The target is a bacterial polyketide cyclase.

Target sequence: MGVTQVKGRKVVVRQPLNVLFELFLDLNNFTRNLPDGIQEKSEIKSTADTLLAKVQGFEMGLKVDERTPYSSIKYVQYGKSPIAFVFKVLLNPINEAETEFHLELDAALSGFFKMMLGSKLQGAIDKVTDELEKGFNGVIKY

Starting minibinder: NFRRIIRFILRALKIFLAEIAEEVEEELERRRERDRDRDREEEEEEEEMRSLLSYARSYVYALSP

None of these binders has been made or tested; all structures and binding effects are computed predictions.

## Round 1

What does R3N/R11K do to the starting binder? Predicted binding is essentially unchanged, so the starting design remains the parent sequence. Both replacements lie in the binder's first helix. R3 only grazes target N33, whereas the new asparagine packs against it and forms a hydrogen bond, though binder I6 loses touch with N33. K11 keeps the salt bridge to target E131, suggesting that either positive side chain serves.

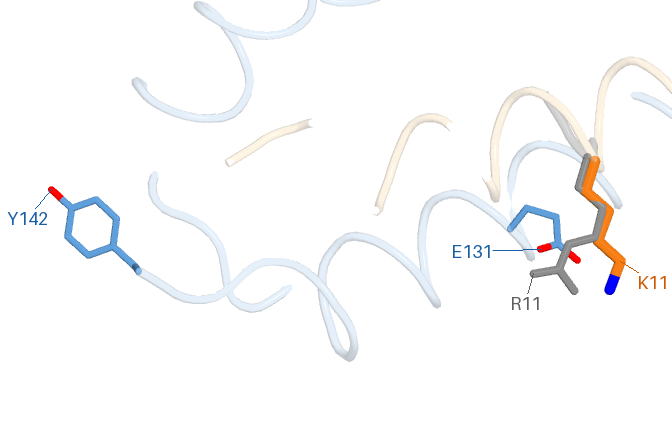
R11K beside target E131 and Y142, with the old side chain gray, the new one orange and target residues blue. Each close-up shows one of several predicted models, with close polar atoms joined by dashes; some don't hold up in repeat predictions, and the text doesn't count them.

## Round 2

How does the second helix respond to E45K/Y59W? Predicted affinity falls, and the pair is dropped. Binder position 45 rests on target F112 with either charge. Y59 hydrogen-bonds to the target backbone at A53, F58 and M60, while tryptophan lies along the same strands without those bonds. The bulkier ring may fit poorly, but the charge reversal could also be responsible.

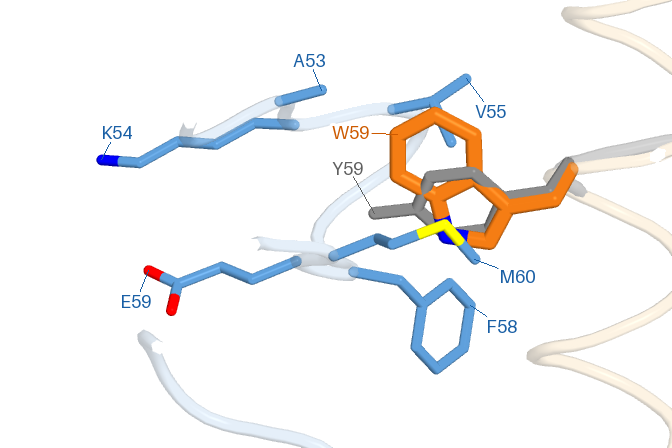
Y59W with target A53, K54, V55, F58, E59 and M60.

## Round 3

Does L10Q/S64G help or hurt? It is expected to hurt and is not kept. In the first helix, L10 packs against target L34 and P35, but polar glutamine merely brushes L34. In the binder's tail, positions 64 and 65 both lose their backbone hydrogen bonds to target K41. A poorer match to the nonpolar patch and a floppier tail are both plausible causes.

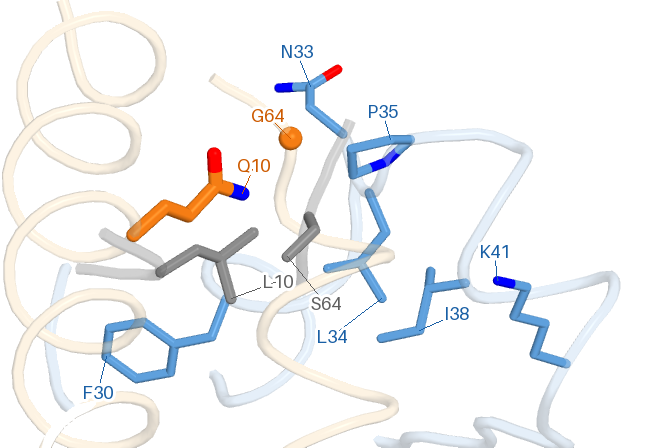
L10Q/S64G with target residues including L34, P35 and K41.

## Round 4

What follows from R3A/V24I in the first helix? Predicted binding stays about level, and the parent sequence stands. Alanine packs against target N33, which arginine hardly reached. V24 skims target M116 and L117, and isoleucine skims only M116. With arginine, asparagine and alanine all tolerated, binder position 3 appears to matter little.

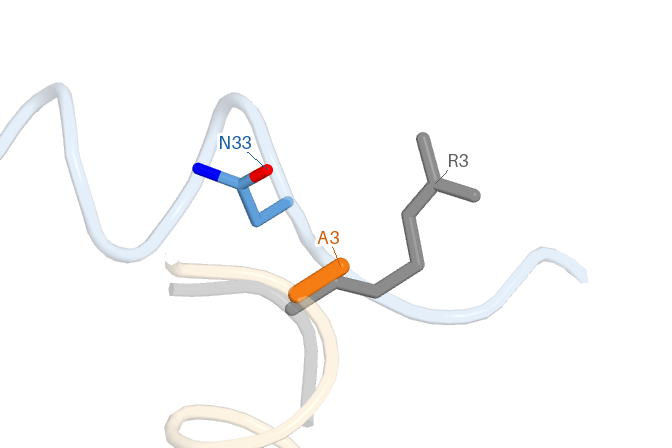
R3A beside target N33.

## Round 5

How does S58A/Y59I fare in the second helix? Predicted affinity holds roughly steady, and the pair is not adopted. A58 gives up serine's hydrogen bond to target Q56 but still packs on Q56 and F58. I59 loses the tyrosine's bonds to the target backbone and touches only M60. Either those bonds are worth less than they appear, or the alanine offsets their loss.

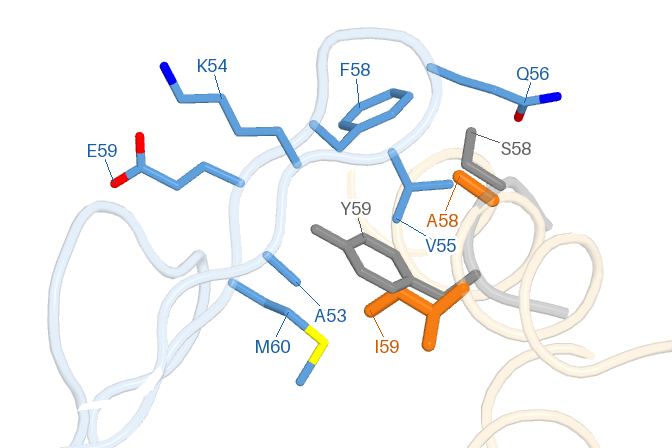
S58A/Y59I with target residues including V55, Q56, F58 and M60.

## Round 6

And S58A/Y59V, with a still smaller side chain at 59? Predicted binding is again about unchanged, leaving the parent sequence in place. Like isoleucine, valine reaches only target M60, while binder A58 now touches target V55 as well as Q56 and F58. Alongside this alanine, an aromatic ring at 59 seems dispensable.

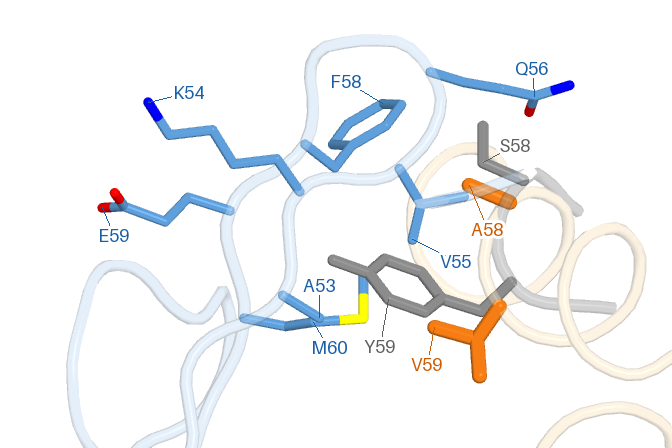
S58A/Y59V with target residues including V55, Q56, F58 and M60.

## Round 7

What happens with S54G/S58A? Predicted binding is improved, and this becomes the parent sequence. In the second helix, G54 largely withdraws from target F58, where serine packed. A58 trades the hydrogen bond to target Q56 for added packing on V55. Small side chains without hydroxyls may let the helix settle against these mostly nonpolar residues, though neither replacement is tested alone.

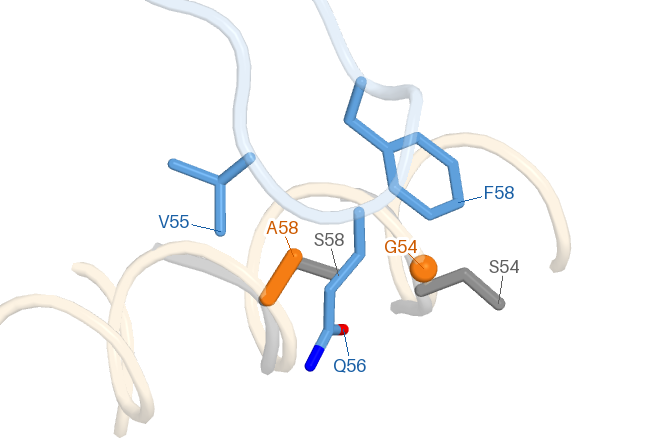
S54G/S58A with target V55, Q56 and F58.

## Round 8

What is the effect of I9V/E45Q? Predicted affinity rises, and both replacements are carried forward. In the first helix, I9 touches target L132, while the shorter valine touches both L132 and V128, perhaps because it seats more snugly between them. In the second helix, Q45 keeps the contact with target F112 but sheds a negative charge, which may suit an aromatic neighbor. Either could account for the gain.

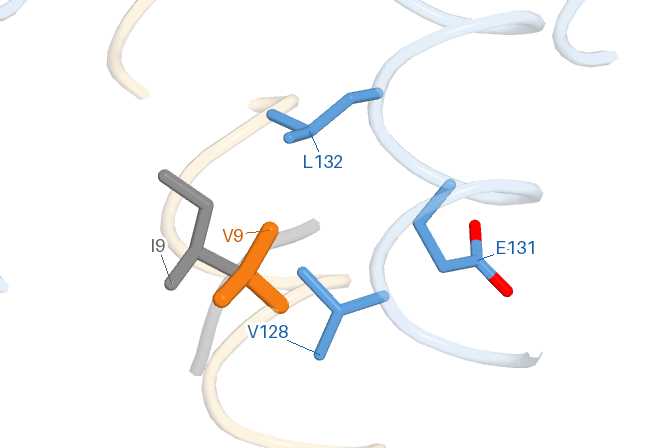
I9V with target V128, E131 and L132.

## Round 9

How does the binder take M49W/A58Q, both in the second helix? Predicted binding is sharply reduced, and the pair is discarded. W49 keeps methionine's contacts with target F112 and F113 and adds M116. Q58 touches target V55, Q56 and F58, just as alanine does. The contacts do not explain the drop, though both side chains are larger and may crowd the interface.

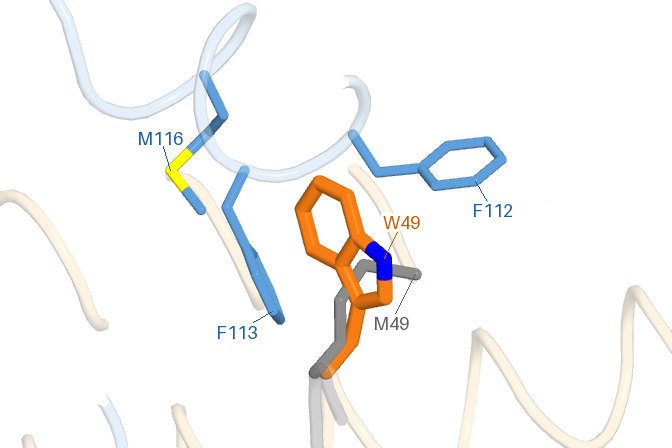
M49W with target F112, F113 and M116.

## Round 10

Which way does F2Q/R31Y move the prediction? Predicted affinity falls, so the parent sequence is retained. At the binder's N-terminus, F2 packs on target L23, N29 and N33; glutamine keeps L23 and hydrogen-bonds to N33 but loses N29. In the first helix, Y31 packs on target F112, which arginine only grazes in the parent sequence. Losing the broad ring at position 2 may outweigh these new contacts.

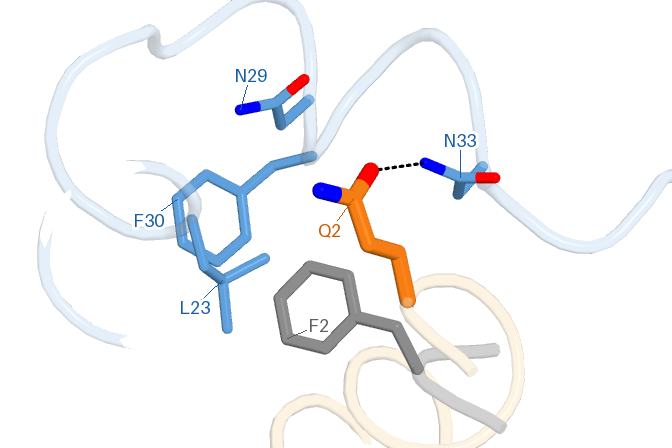
F2Q with target L23, N29, F30 and N33.

## Round 11

What comes of G54S/Y59F? The pair is expected to hurt and is set aside. Binder S54 regains its packing on target F58. Phenylalanine at 59 covers much the same surface as tyrosine but has no hydroxyl to bond with the backbone of target A53 and F58. Since isoleucine and valine also lacked those bonds without a net penalty, the returning serine, or a large ring without its polar anchor, may be the cost.

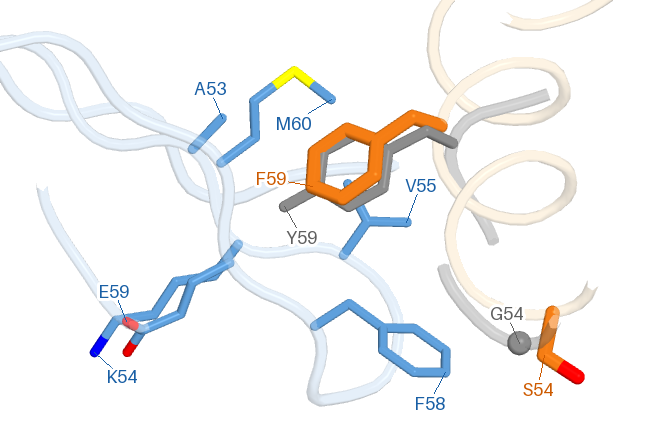
G54S/Y59F with target residues including A53, V55, F58 and M60.

## Round 12

What do R4M and A62S do together? They reduce predicted binding, and neither is kept. In the first helix, R4 lies against target I140, whereas methionine finds no lasting partner. Late in the second helix, S62 touches target V55 as alanine does, but brings a hydroxyl to a nonpolar side chain. The lost contact or that mismatch could be responsible.

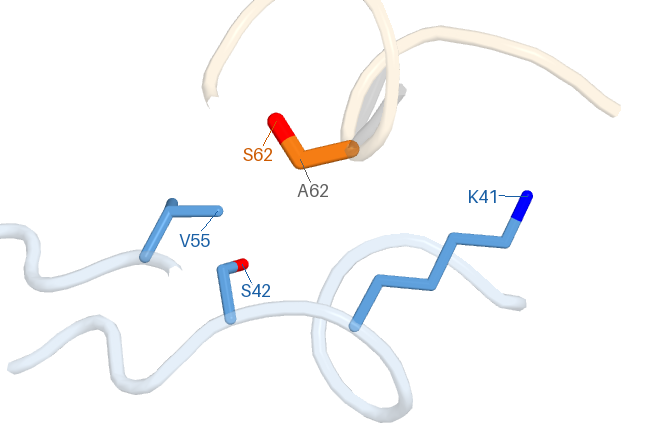
A62S with target K41, S42 and V55.

## Round 13

How does I5E/F8T play out in the first helix? Predicted affinity rises, making this the new parent sequence. I5 packs on target G135 and F136, while E5 packs on L23 and F136, presumably through its nonpolar stem. F8 touches target E131, whereas T8 sits against L132, G135 and F136. Nearby, binder I6 gains target L23 and N29, and binder V9 leaves V128 and L132. Removing the bulky ring may let the helix reseat, but the two replacements cannot be credited separately.

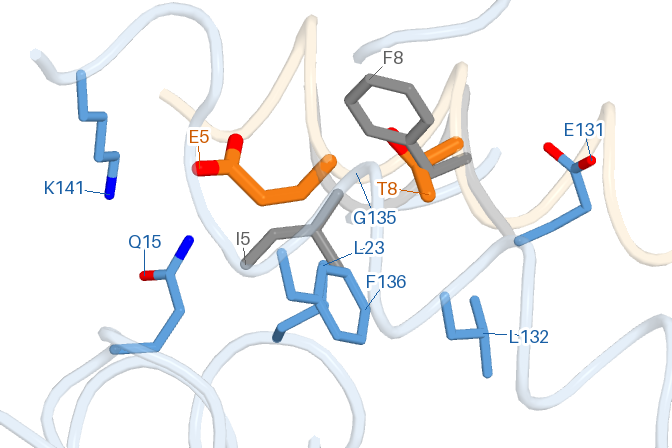
I5E/F8T, with the old binder laid onto the new pose, near target residues including L23, E131, L132, G135 and F136.

## Round 14

Does F2Y/Y61N make a difference? Predicted binding is effectively unchanged, and the pair is not taken up. Y2 keeps the packing on target L23 and N29, though not E22. In the second helix, N61 loses tyrosine's packing on target K41 but retains the hydrogen bond to it, which comes from the binder's backbone and needs no particular side chain.

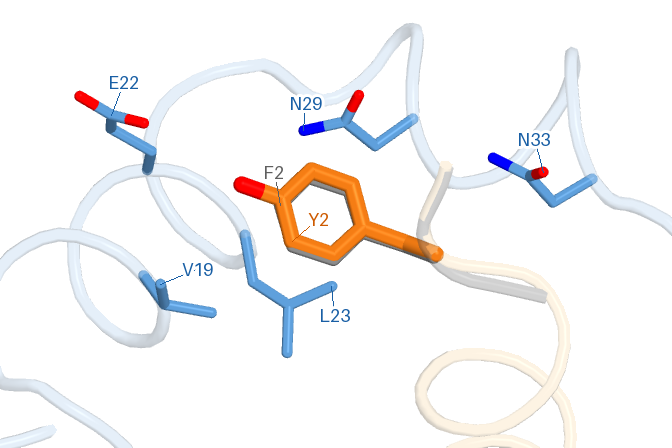
F2Y with target V19, E22, L23, N29 and N33.

## Round 15

What if two phenylalanines become leucines, in F2L/F16L? Predicted affinity falls, and both phenylalanines stay. L2 holds target L23 and N29 but loses E22. The bigger change is in the middle of the first helix, where F16 nestles among target L105, L121, A124, I125 and V128, while leucine only skims A124 and V128. An underfilled hydrophobic pocket is the likeliest explanation, although position 2 may contribute.

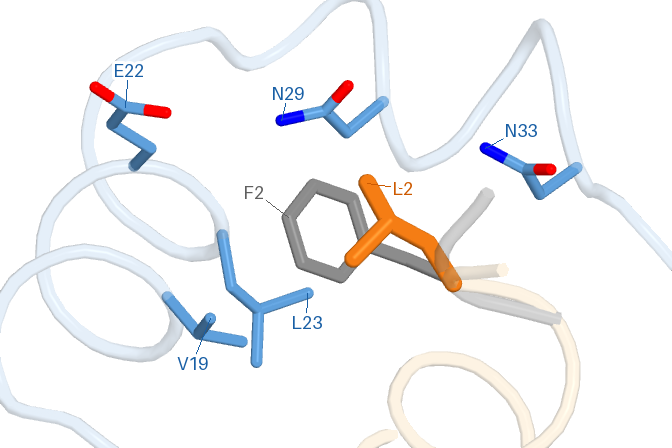
F2L with target V19, E22, L23, N29 and N33.

## Round 16

Where does E48D/A62L leave the design? Predicted binding is much the same, so the parent sequence carries on. In the second helix, the shorter D48 still packs on target F113. A62 touches only target V55, while leucine also reaches I38, K41 and S42. There seems to be room for a larger nonpolar side chain here, but the extra contact brings no net gain.

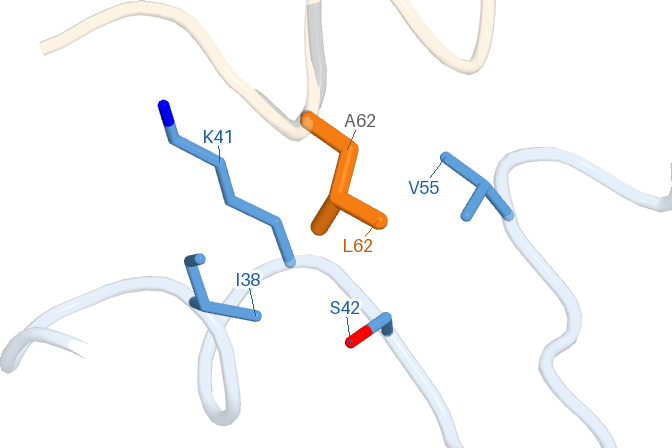
A62L with target I38, K41, S42 and V55.

## Round 17

What does E41R/A56L change in the binder's second helix? Predicted affinity barely moves, and the pair is left behind. Neither position has a lasting contact with the target before or after, which probably explains why a reversed charge and added bulk are both tolerated.

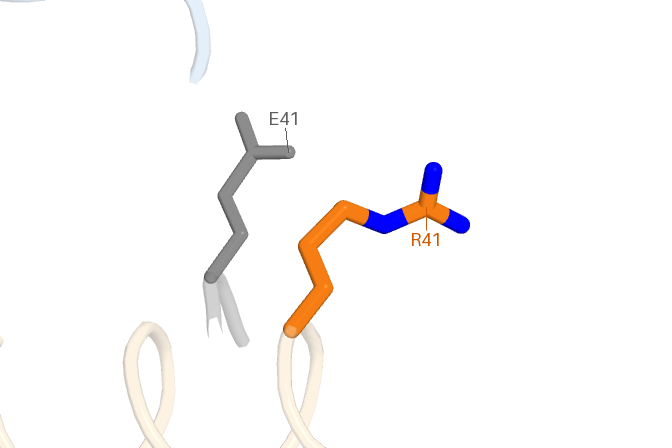
E41R, with no target residue close enough to be drawn.

## Round 18

How do Y61N and A62L behave in combination? Predicted binding is about unchanged, and the parent sequence is kept. L62 again spreads from target V55 to I38, K41 and S42. N61 now loses both the packing and the backbone hydrogen bond to target K41, only brushing it and Q56. The changes may cancel, or this end of the helix may simply be forgiving.

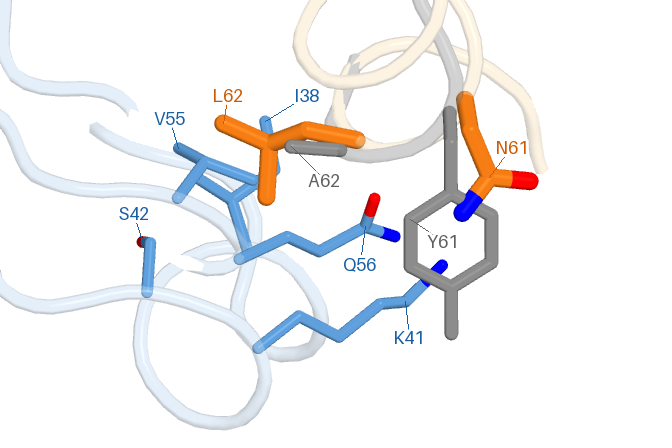
Y61N/A62L with target I38, K41, S42, V55 and Q56.

## What the target asks of a binder

The best design comes from round 13 and carries I5E/F8T/I9V/E45Q/S54G/S58A. Its predicted binding is greatly improved over the start, and its interface is modelled with confidence.

Final sequence: NFRREIRTVLRALKIFLAEIAEEVEEELERRRERDRDRDREEEEQEEEMRSLLGYARAYVYALSP

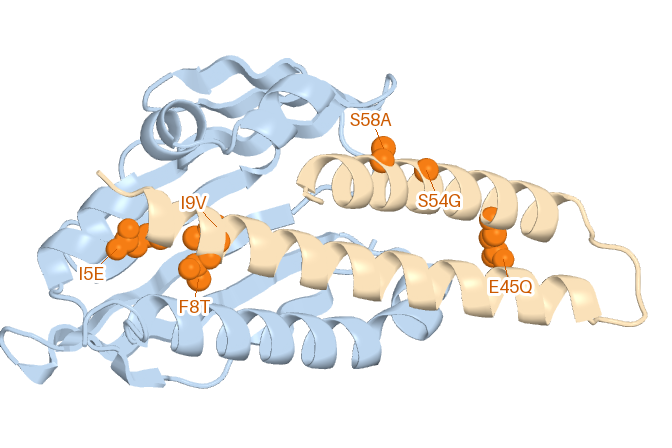
The whole final complex, with the target pale blue, the binder pale orange and side chains that differ from the start as orange spheres.

Because every round pairs two replacements, preferences at single positions remain inferences. Along the first helix, the predictions favor phenylalanine at binder position 16, filling the pocket around target L121 and I125, and leucine at 10, against target P35. They favor E5 with compact T8 and V9, all meeting target F136. Binder R11 and E19 form salt bridges with target E131 and K127, and an aromatic ring at position 2 covers target L23 and N29.

Along the second helix, the predictions favor neutral Q45 and flexible M49 against target F112 and F113, and very small residues at 54 and 58, near target F58. Binder Y55 and Y59 bond to the target backbone there, though isoleucine or valine is tolerated at 59 alongside A58. Position 62 suits a nonpolar side chain facing target V55, and S64 bonds to target K41 through its backbone.

The predictions argue against added bulk at 49 and 58, tryptophan or phenylalanine at 59, shrinking the rings at 2 and 16, polar residues at 10 and 62, and glycine at 64. Extra contacts alone do not reliably raise predicted affinity; this target appears to reward a close fit.